User: A phenylalanine at the end of a strand, just before a glycine-rich loop, stands out at this site on a VOC domain-containing protein from Clostridium estertheticum. How does a nanobody engage it?

Target: MSVLESEFIKISTTDLQKTMKFYLNLGFETILKTFDRNANEQVAYLQFKNIIIKSNENLNANEKLGVIDISINTSDIEKTFKNCKNRGYDLSDDEIQDLSFGGTRVKFFSVRGLSEEKIEFYQKL

Starting nanobody: QVQLVQSGGGLVQAGGSLRLSCAASVRTFSDYVMGWYRQAPGKQRELVADITGGGSTNYADSGKGRFTISRDNAKNTVYLQMNRLKPEDTAVYYCHAANVRAYFLHAWGQGTQVTVSS

Predicted complex (target, then binder):
């Protein structure tokens, strides 16, 4: 299921300010920060291209959730990797992965988000 | 999300045959390029074979002529038939699935040991 077919990627966090800063450093922008009166929660909407994340602050955000995977196309995988490494993010590997399959070649790497989401950056070659 | 469950493998004498299987938990299996990779101790993981949703195959030289990749789209399963096995084929074999239509989605299987004794 692509992000375009879902209205929002939902991420619960125990620290909304840290989550907002984390995604800002990945190139997202805050398009709205508000208070959800029905859920009694602070909420931020973060956007990068056609990807929109709704992040809510919940002190019990360590509840078991389904696996959240975010795939982000980048035009410069090397620069993206360097920026993530310089910021000390939780990288899945110490180098960019290079994979060929069915006539397609992709470079990629993943970081672990603050709420355990997997964020994978990729560049088709 | 993509989950891959491998079966097959084991110990076989040189000259023997094995068939590896890998079942995928996906809605649209035909969108995935399926592949087999292997990794011997102290070596990098290397391609053995892959197969597109349309059935086009690609083989690494090390197993060309001895190995056959196939897929059964009704069972969401990819197979690797390995014939005339040699001790140098000893490795952990990994199933791989990749889809790049809208987003890069990929997964590895858990790995299956193949040991070929002389």
């Amino acid at each position: 299921m692509s992000v375009l077919e879902s209205e929002f990627i939902k991420i619960s966090t125990t620290d909304l300010q840290k989550t907002m800063k984390f995604y800002l450093n990945l190139g997202f922008e805050t398009i709205l920060k508000t208070f959800d009166r029905n859920a009694n929660e602070q909420v931020a909407y973060l956007q990068f291209k056609n990807i929109i994340i709704k992040s809510n602050e919940n002190l019990n955000a360590n509840e078991k959730l389904g696996v959240i995977d975010i795939s982000i196309n980048t035009s410069d995988i090397e620069k993206t990797f360097k920026n993530c490494k310089n910021r000390g993010y939780d990288l899945s590997d110490d180098e960019i992965q290079d994979l060929s399959f069915g006539g397609t070649r992709v470079k990629f790497f993943s970081v672990r988000g603050l709420s355990e989401e997997k964020i994978e950056f990729y560049q088709k070659l | 999300q993509v989950q891959l469950v491998q079966s097959g493998g084991g110990l076989v004498q040189a000259g023997g045959s094995l068939r590896l299987s890998c079942a995928a938990s996906v809605r649209t299996f035909s969108d995935y390029v399926m592949g087999w990779y292997r990794q011997a101790p102290g070596k990098q993981r290397e391609l053995v074979a892959d197969i597109t949703g349309g059935g086009s195959t690609n083989y690494a030289d090390s197993g060309k002529g001895r190995f056959t990749i196939s897929r059964d789209n009704a069972k969401n399963t990819v197979y690797l038939q390995m014939n005339r096995l040699k001790p140098e084929d000893t490795a952990v074999y990994y199933c791989h699935a990749a889809n790049v239509r809208a987003y890069f989605l990929h997964a590895w299987g858990q790995g299956t040991q193949v040991t070929v004794s002389s």

Model: With both chains numbered sequentially, not by an antibody scheme, that is the target's Phe101. The binder's Val33, Ala98, Val100 and Phe104 gather around it, and CDR3 extends across the neighbouring strands. All structures and outcomes here are computed predictions, plausible but never measured.

User: Can I order Val33 to Leu without worrying about losing binding?

Model: No, predicted binding drops sharply. In CDR1, Val33 rests against the target's Phe101 and Gly102, whereas the leucine candidate has no reliable placement. Valine's shape may suit this spot better. The starting design stays the baseline.

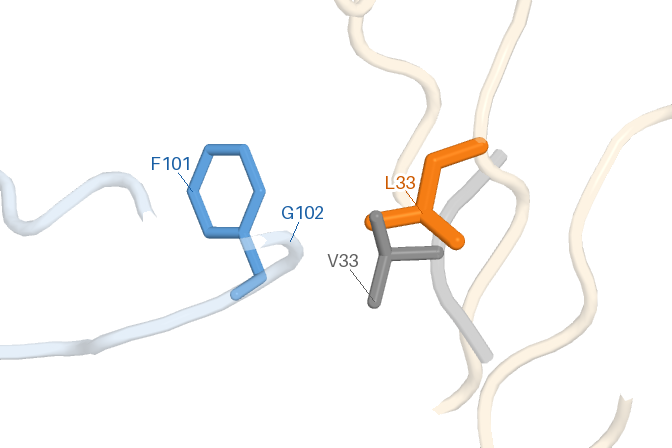
Val33 to Leu beside target Phe101 and Gly102, with the old side chain gray, the new one orange and target residues blue. These views use one predicted model apiece and draw its polar contacts as dashes; the text follows the consensus of the predictions, so the two can differ.

User: With Asp50 to Thr and His106 to Met, would the complex be more or less stable?

Model: Much less stable, as modelled. Asp50 in CDR2 hydrogen-bonds to the target's Gly102 backbone, while His106 in CDR3 touches its Phe108 and hydrogen-bonds to its Glu120. The candidate finds no clear pose, and losing either polar link could be responsible.

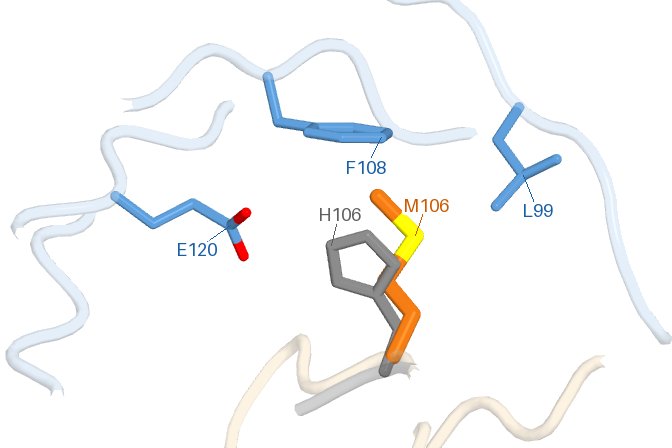
His106 to Met, overlaid on the baseline pose, near target Leu99, Phe108 and Glu120.

User: What would you expect from Leu105 to Ile?

Model: Expect stronger binding, probably. This CDR3 leucine only grazes the target's Ser71, and isoleucine makes no lasting contact, so the contacts don't explain the gain. This candidate becomes the baseline.

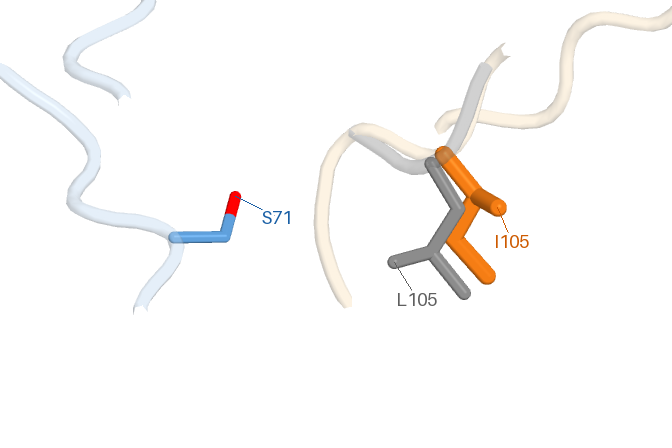
Leu105 to Ile near target Ser71.

User: Is the candidate with Val100 to Ile and Tyr103 to Ala predicted to be the better binder?

Model: Yes, predicted better, and both CDR3 edits carry forward. Ile100 keeps valine's contacts with the target's Phe101, Tyr122 and Lys124, perhaps filling the space more fully. Ala103 only brushes the target's Ser71 and Tyr122, where tyrosine packed, so that ring appears dispensable.

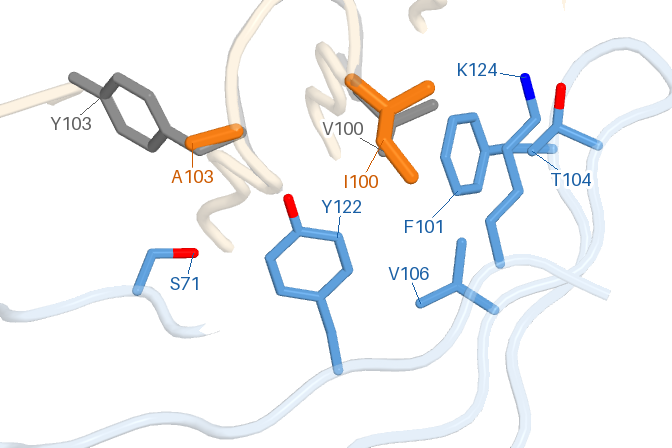
Val100 to Ile and Tyr103 to Ala among target Ser71, Phe101, Tyr122 and Lys124.

User: Can I order Thr52 to Lys, His96 to Leu and Asn99 to Lys without losing binding?

Model: Yes, predicted binding improves, giving a new baseline. Lys52 in CDR2 lies against the target's Gly102, which threonine only skimmed. In CDR3, Leu96 replaces histidine against the target's Leu99, a natural hydrophobic pairing, and Lys99 newly grazes its Phe101. No single edit can take the credit.

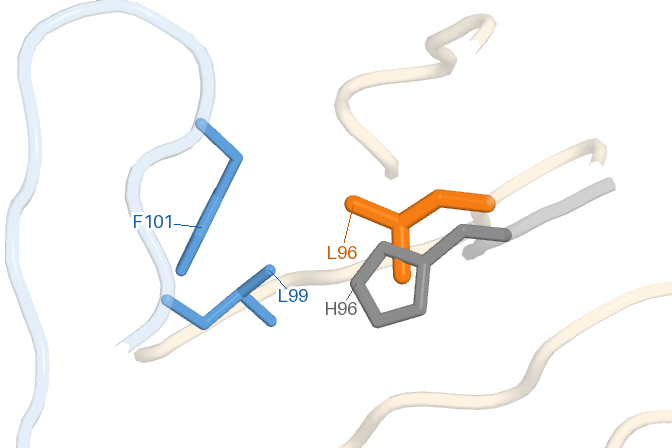
His96 to Leu beside target Leu99 and Phe101.

User: Would Leu96 to Trp, Lys99 to His and Phe104 to Tyr make the complex more or less stable?

Model: Far less stable, by prediction. In the baseline, Leu96 meets the target's Leu99, Lys99 is peripheral, and Phe104 nestles among the target's Phe101, Val106, Phe108 and Tyr122. The candidate has no dependable pose. Added bulk at 96 or 104 may be the cause.

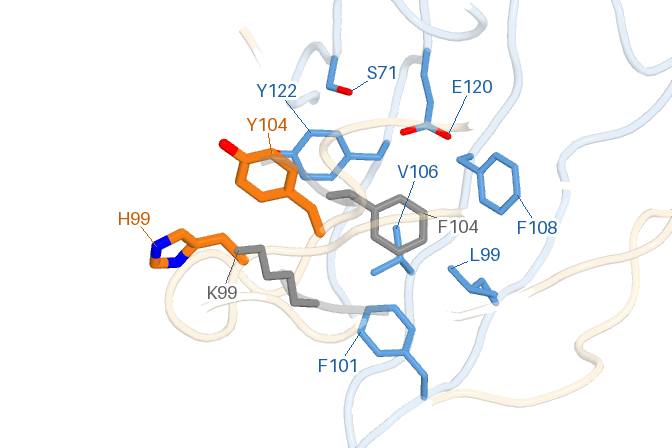
Phe104 to Tyr and Lys99 to His, with target Phe101, Val106, Phe108 and Tyr122.

User: What would you expect from Lys99 to Tyr with Phe104 to His?

Model: Expect much weaker binding, with no settled pose. Lys99 has little contact to lose, so I suspect position 104, where a smaller, polar ring would face the target's largely hydrophobic patch.

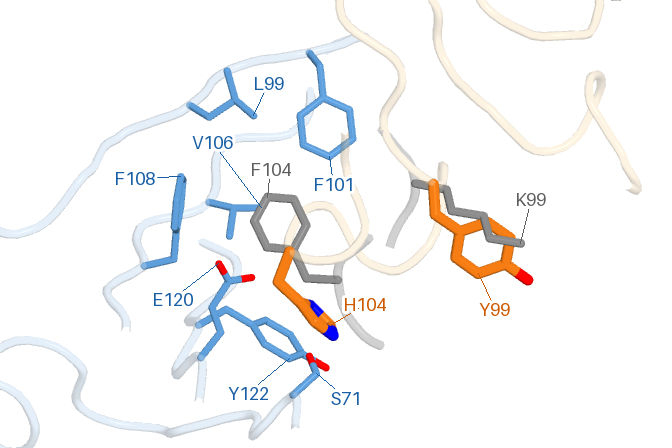
Phe104 to His and Lys99 to Tyr, overlaid on the baseline pose, with target Phe101, Phe108 and Tyr122.

User: Is Asp50 to Leu with Leu96 to Ser predicted to be better?

Model: No, predicted far worse. Leu50 reaches the target's Phe101 but cannot make aspartate's hydrogen bond to the Gly102 backbone. Little Ser96 loses touch with the target's Leu99. Both losses plausibly contribute.

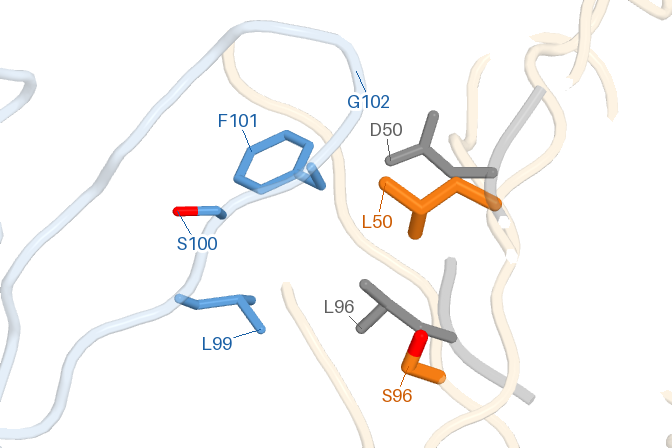
Asp50 to Leu and Leu96 to Ser near target Leu99, Phe101 and Gly102.

User: Can I safely order Val33 to Ile with Phe104 to Lys?

Model: No, predicted binding falls steeply. Both original residues contact the target's Phe101, and the candidate has no trustworthy placement. Putting a charge in place of Phe104's ring is probably costly, though Ile33 may contribute.

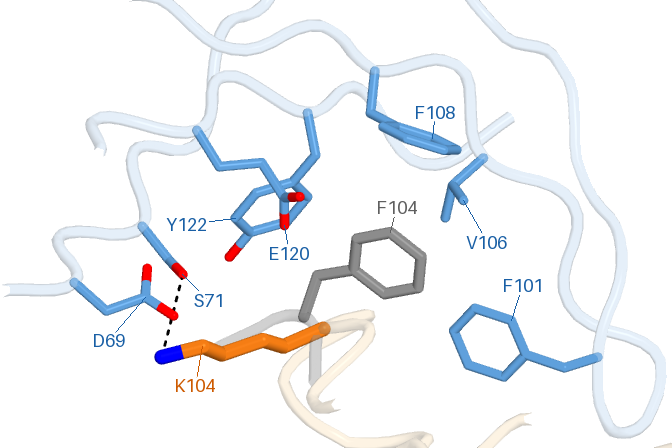
Phe104 to Lys among target Phe101, Val106, Phe108, Glu120 and Tyr122.

User: With Leu96 to His, Ile100 to Leu and Arg101 to Pro, is the complex more or less stable?

Model: Much less stable in the model. His96 still meets the target's Leu99. Leu100 keeps the target's Tyr122 and Lys124 but loses its Phe101. Neither arginine nor proline at binder position 101 makes steady contact, though proline could bend CDR3 unfavorably.

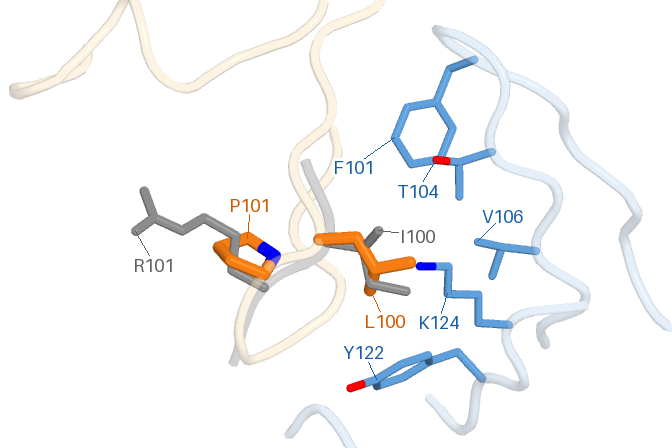
Ile100 to Leu and Arg101 to Pro near target Phe101, Tyr122 and Lys124.

User: What would you expect from Ala102 to Val with Phe104 to Tyr?

Model: Expect much weaker binding. Val102 in CDR3, like alanine, just brushes the target's Tyr122. Tyr104 keeps the ring's contacts, adding the target's Glu120 and a backbone hydrogen bond to its Ser71, while neighbouring contacts shuffle. That doesn't explain the drop, although burying a hydroxyl might.

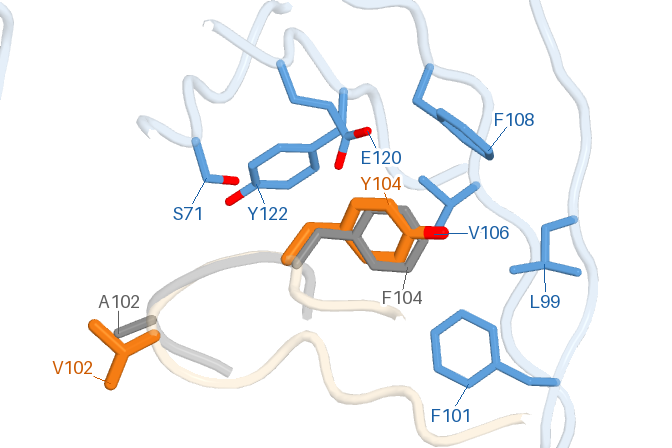
Phe104 to Tyr and Ala102 to Val, with target Ser71, Phe101, Glu120 and Tyr122.

User: Is Asp50 to Glu with Ala102 to Pro predicted to be better?

Model: Yes, predicted better, and this becomes the baseline. The longer Glu50 keeps the hydrogen bond to the target's Gly102 backbone and also leans on its Phe101. Pro102 still only grazes the target's Tyr122 but may stiffen CDR3. Nearby, the binder's Ile100 trades the target's Phe101 for Thr104, and Phe104 gains contact with the target's Glu120. The edits' separate effects are unknown.

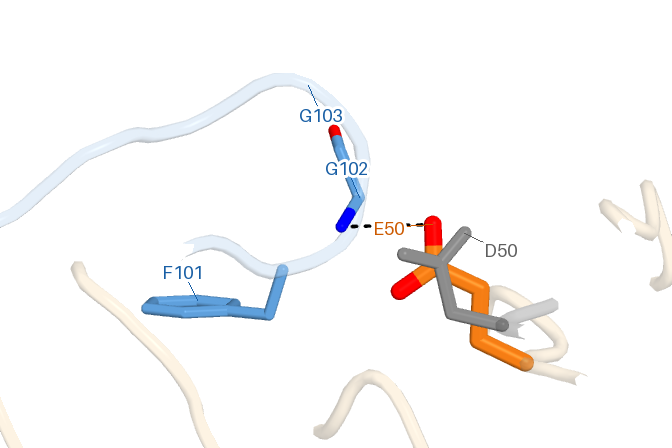
Asp50 to Glu beside target Phe101, Gly102 and Gly103.

User: Can I order Val33 to Ala, Lys52 to Thr and Lys99 to Gly without losing binding?

Model: No, predicted binding drops. Ala33 keeps the target's Phe101 but loses Gly102, which Thr52 only skims. Gly99 remains marginal. The binder's framework Tyr37 also loses its hydrogen bond to the target's Ser100 backbone, and Ile100 slips off the target's Thr104 and Lys124. Smaller side chains seem to loosen the grip.

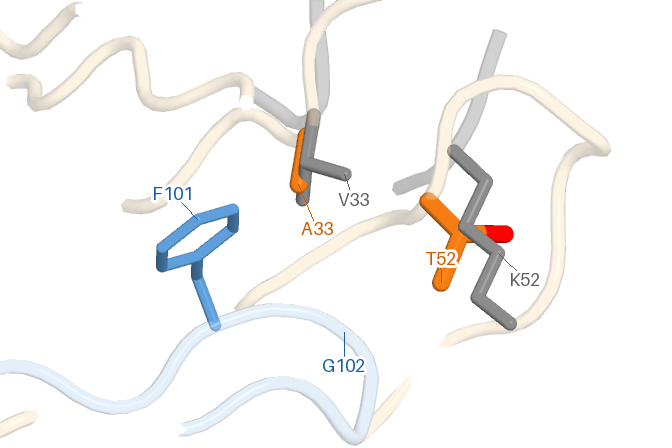
Val33 to Ala and Lys52 to Thr beside target Phe101 and Gly102.

User: Would Val33 to Tyr with His106 to Phe make the complex more or less stable?

Model: Less stable, as computed. Tyr33 keeps valine's partners, and Phe106 still touches the target's Leu99 and Phe108 but cannot hydrogen-bond to its Glu120. The binder's Tyr37 and Glu50 also lose their bonds to the target's backbone, so packing alone seems insufficient.

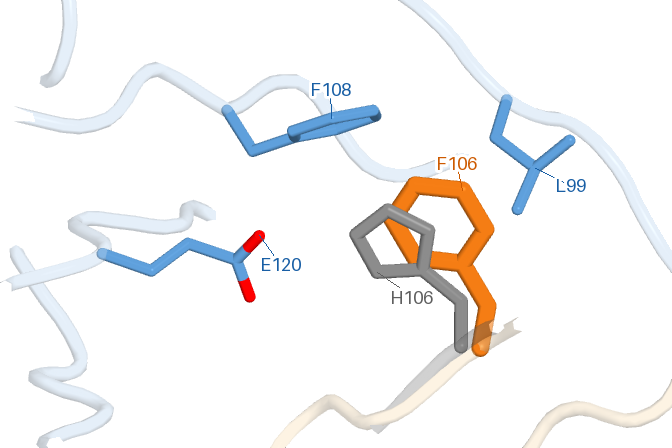
His106 to Phe near target Leu99, Phe108 and Glu120.

User: What would you expect from Phe104 to Glu?

Model: Expect far weaker binding, with no credible pose. The ring lies among the target's Leu99, Phe101, Val106, Phe108 and Tyr122, next to Glu120. Glutamate would likely sacrifice that packing and repel Glu120. This lone edit shows how much the prediction depends on position 104.

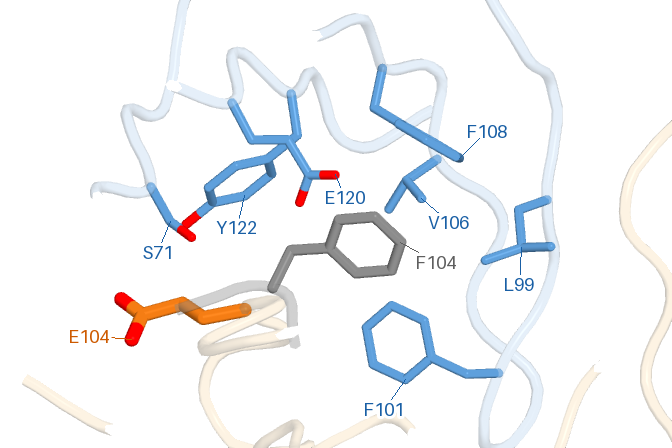
Phe104 to Glu among target Leu99, Phe101, Val106, Phe108, Glu120 and Tyr122.

User: Is Pro102 to Tyr with His106 to Tyr predicted to be better?

Model: No, predicted worse. Tyr102 adds nothing to proline's light touch on the target's Tyr122. Tyr106 retains the target's Leu99 and Phe108 but, like phenylalanine, lacks the Glu120 hydrogen bond, which may matter. The binder's Ile100 also loses the target's Thr104 and Lys124.

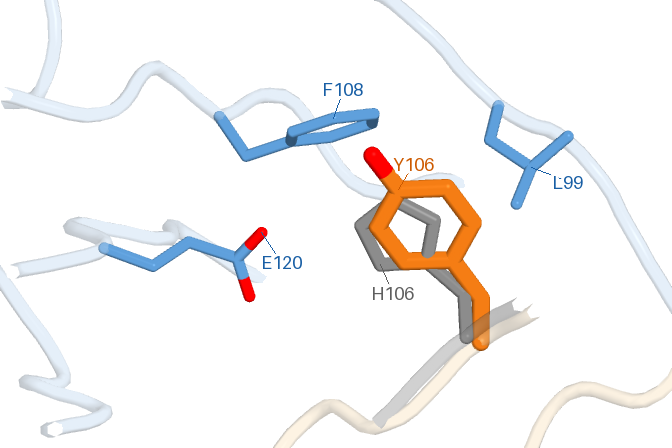
His106 to Tyr near target Leu99, Phe108 and Glu120.

User: Can I order Lys99 to Asn with Ile100 to Phe without losing binding?

Model: No, predicted binding drops heavily. Asn99 grazes the target's Phe101 as lysine does. Phe100 keeps the target's Tyr122 and Lys124 but swaps Thr104 for Val106, and the binder's His106 loses the target's Leu99. The larger ring may displace CDR3.

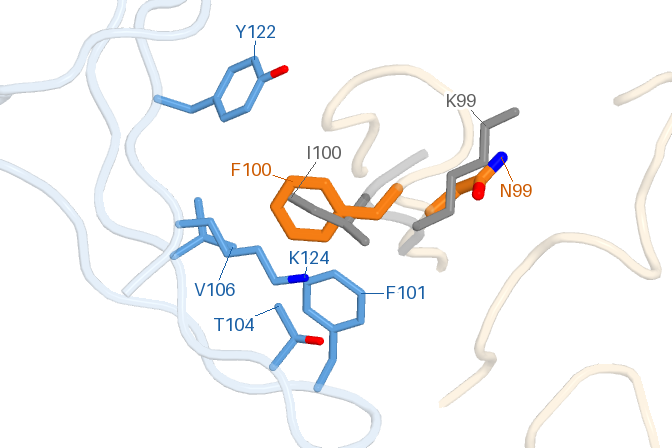
Ile100 to Phe and Lys99 to Asn, with target Thr104, Val106, Tyr122 and Lys124.

User: Which design comes out best, and what does this target want?

Model: The baseline reached with Asp50 to Glu and Ala102 to Pro is best. It also carries Lys52, Leu96, Lys99, Ile100, Ala103 and Ile105, and is predicted to bind far better than the start, with a confidently modelled interface.

Final nanobody: QVQLVQSGGGLVQAGGSLRLSCAASVRTFSDYVMGWYRQAPGKQRELVAEIKGGGSTNYADSGKGRFTISRDNAKNTVYLQMNRLKPEDTAVYYCLAAKIRPAFIHAWGQGTQVTVSS

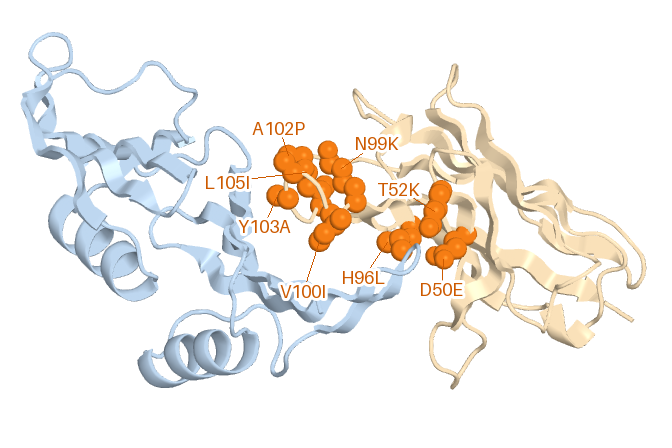
The final complex, with the target pale blue, the binder pale orange and side chains that differ from the start as orange spheres.

The predictions favor phenylalanine at binder position 104, on the hydrophobic patch formed by the target's Leu99, Phe101, Val106, Phe108 and Tyr122. Around it they favor compact aliphatic side chains: Val33 against the target's Phe101 and Gly102, Leu96 against its Leu99, and Ile100 against its Thr104, Tyr122 and Lys124. The binder's Ala98 and Lys52 add packing on the target's Phe101 and Gly102, respectively.

They also favor keeping the hydrogen bonds from the binder's Glu50 and Tyr37 to the target's Gly102 and Ser100 backbone, and from His106 to the target's Glu120. They argue against charged or polar replacements at binder position 104, leucine at 33, large rings at 96 or 100, and giving up the hydrogen bonds at 50 or 106, though most of that evidence comes from combined edits.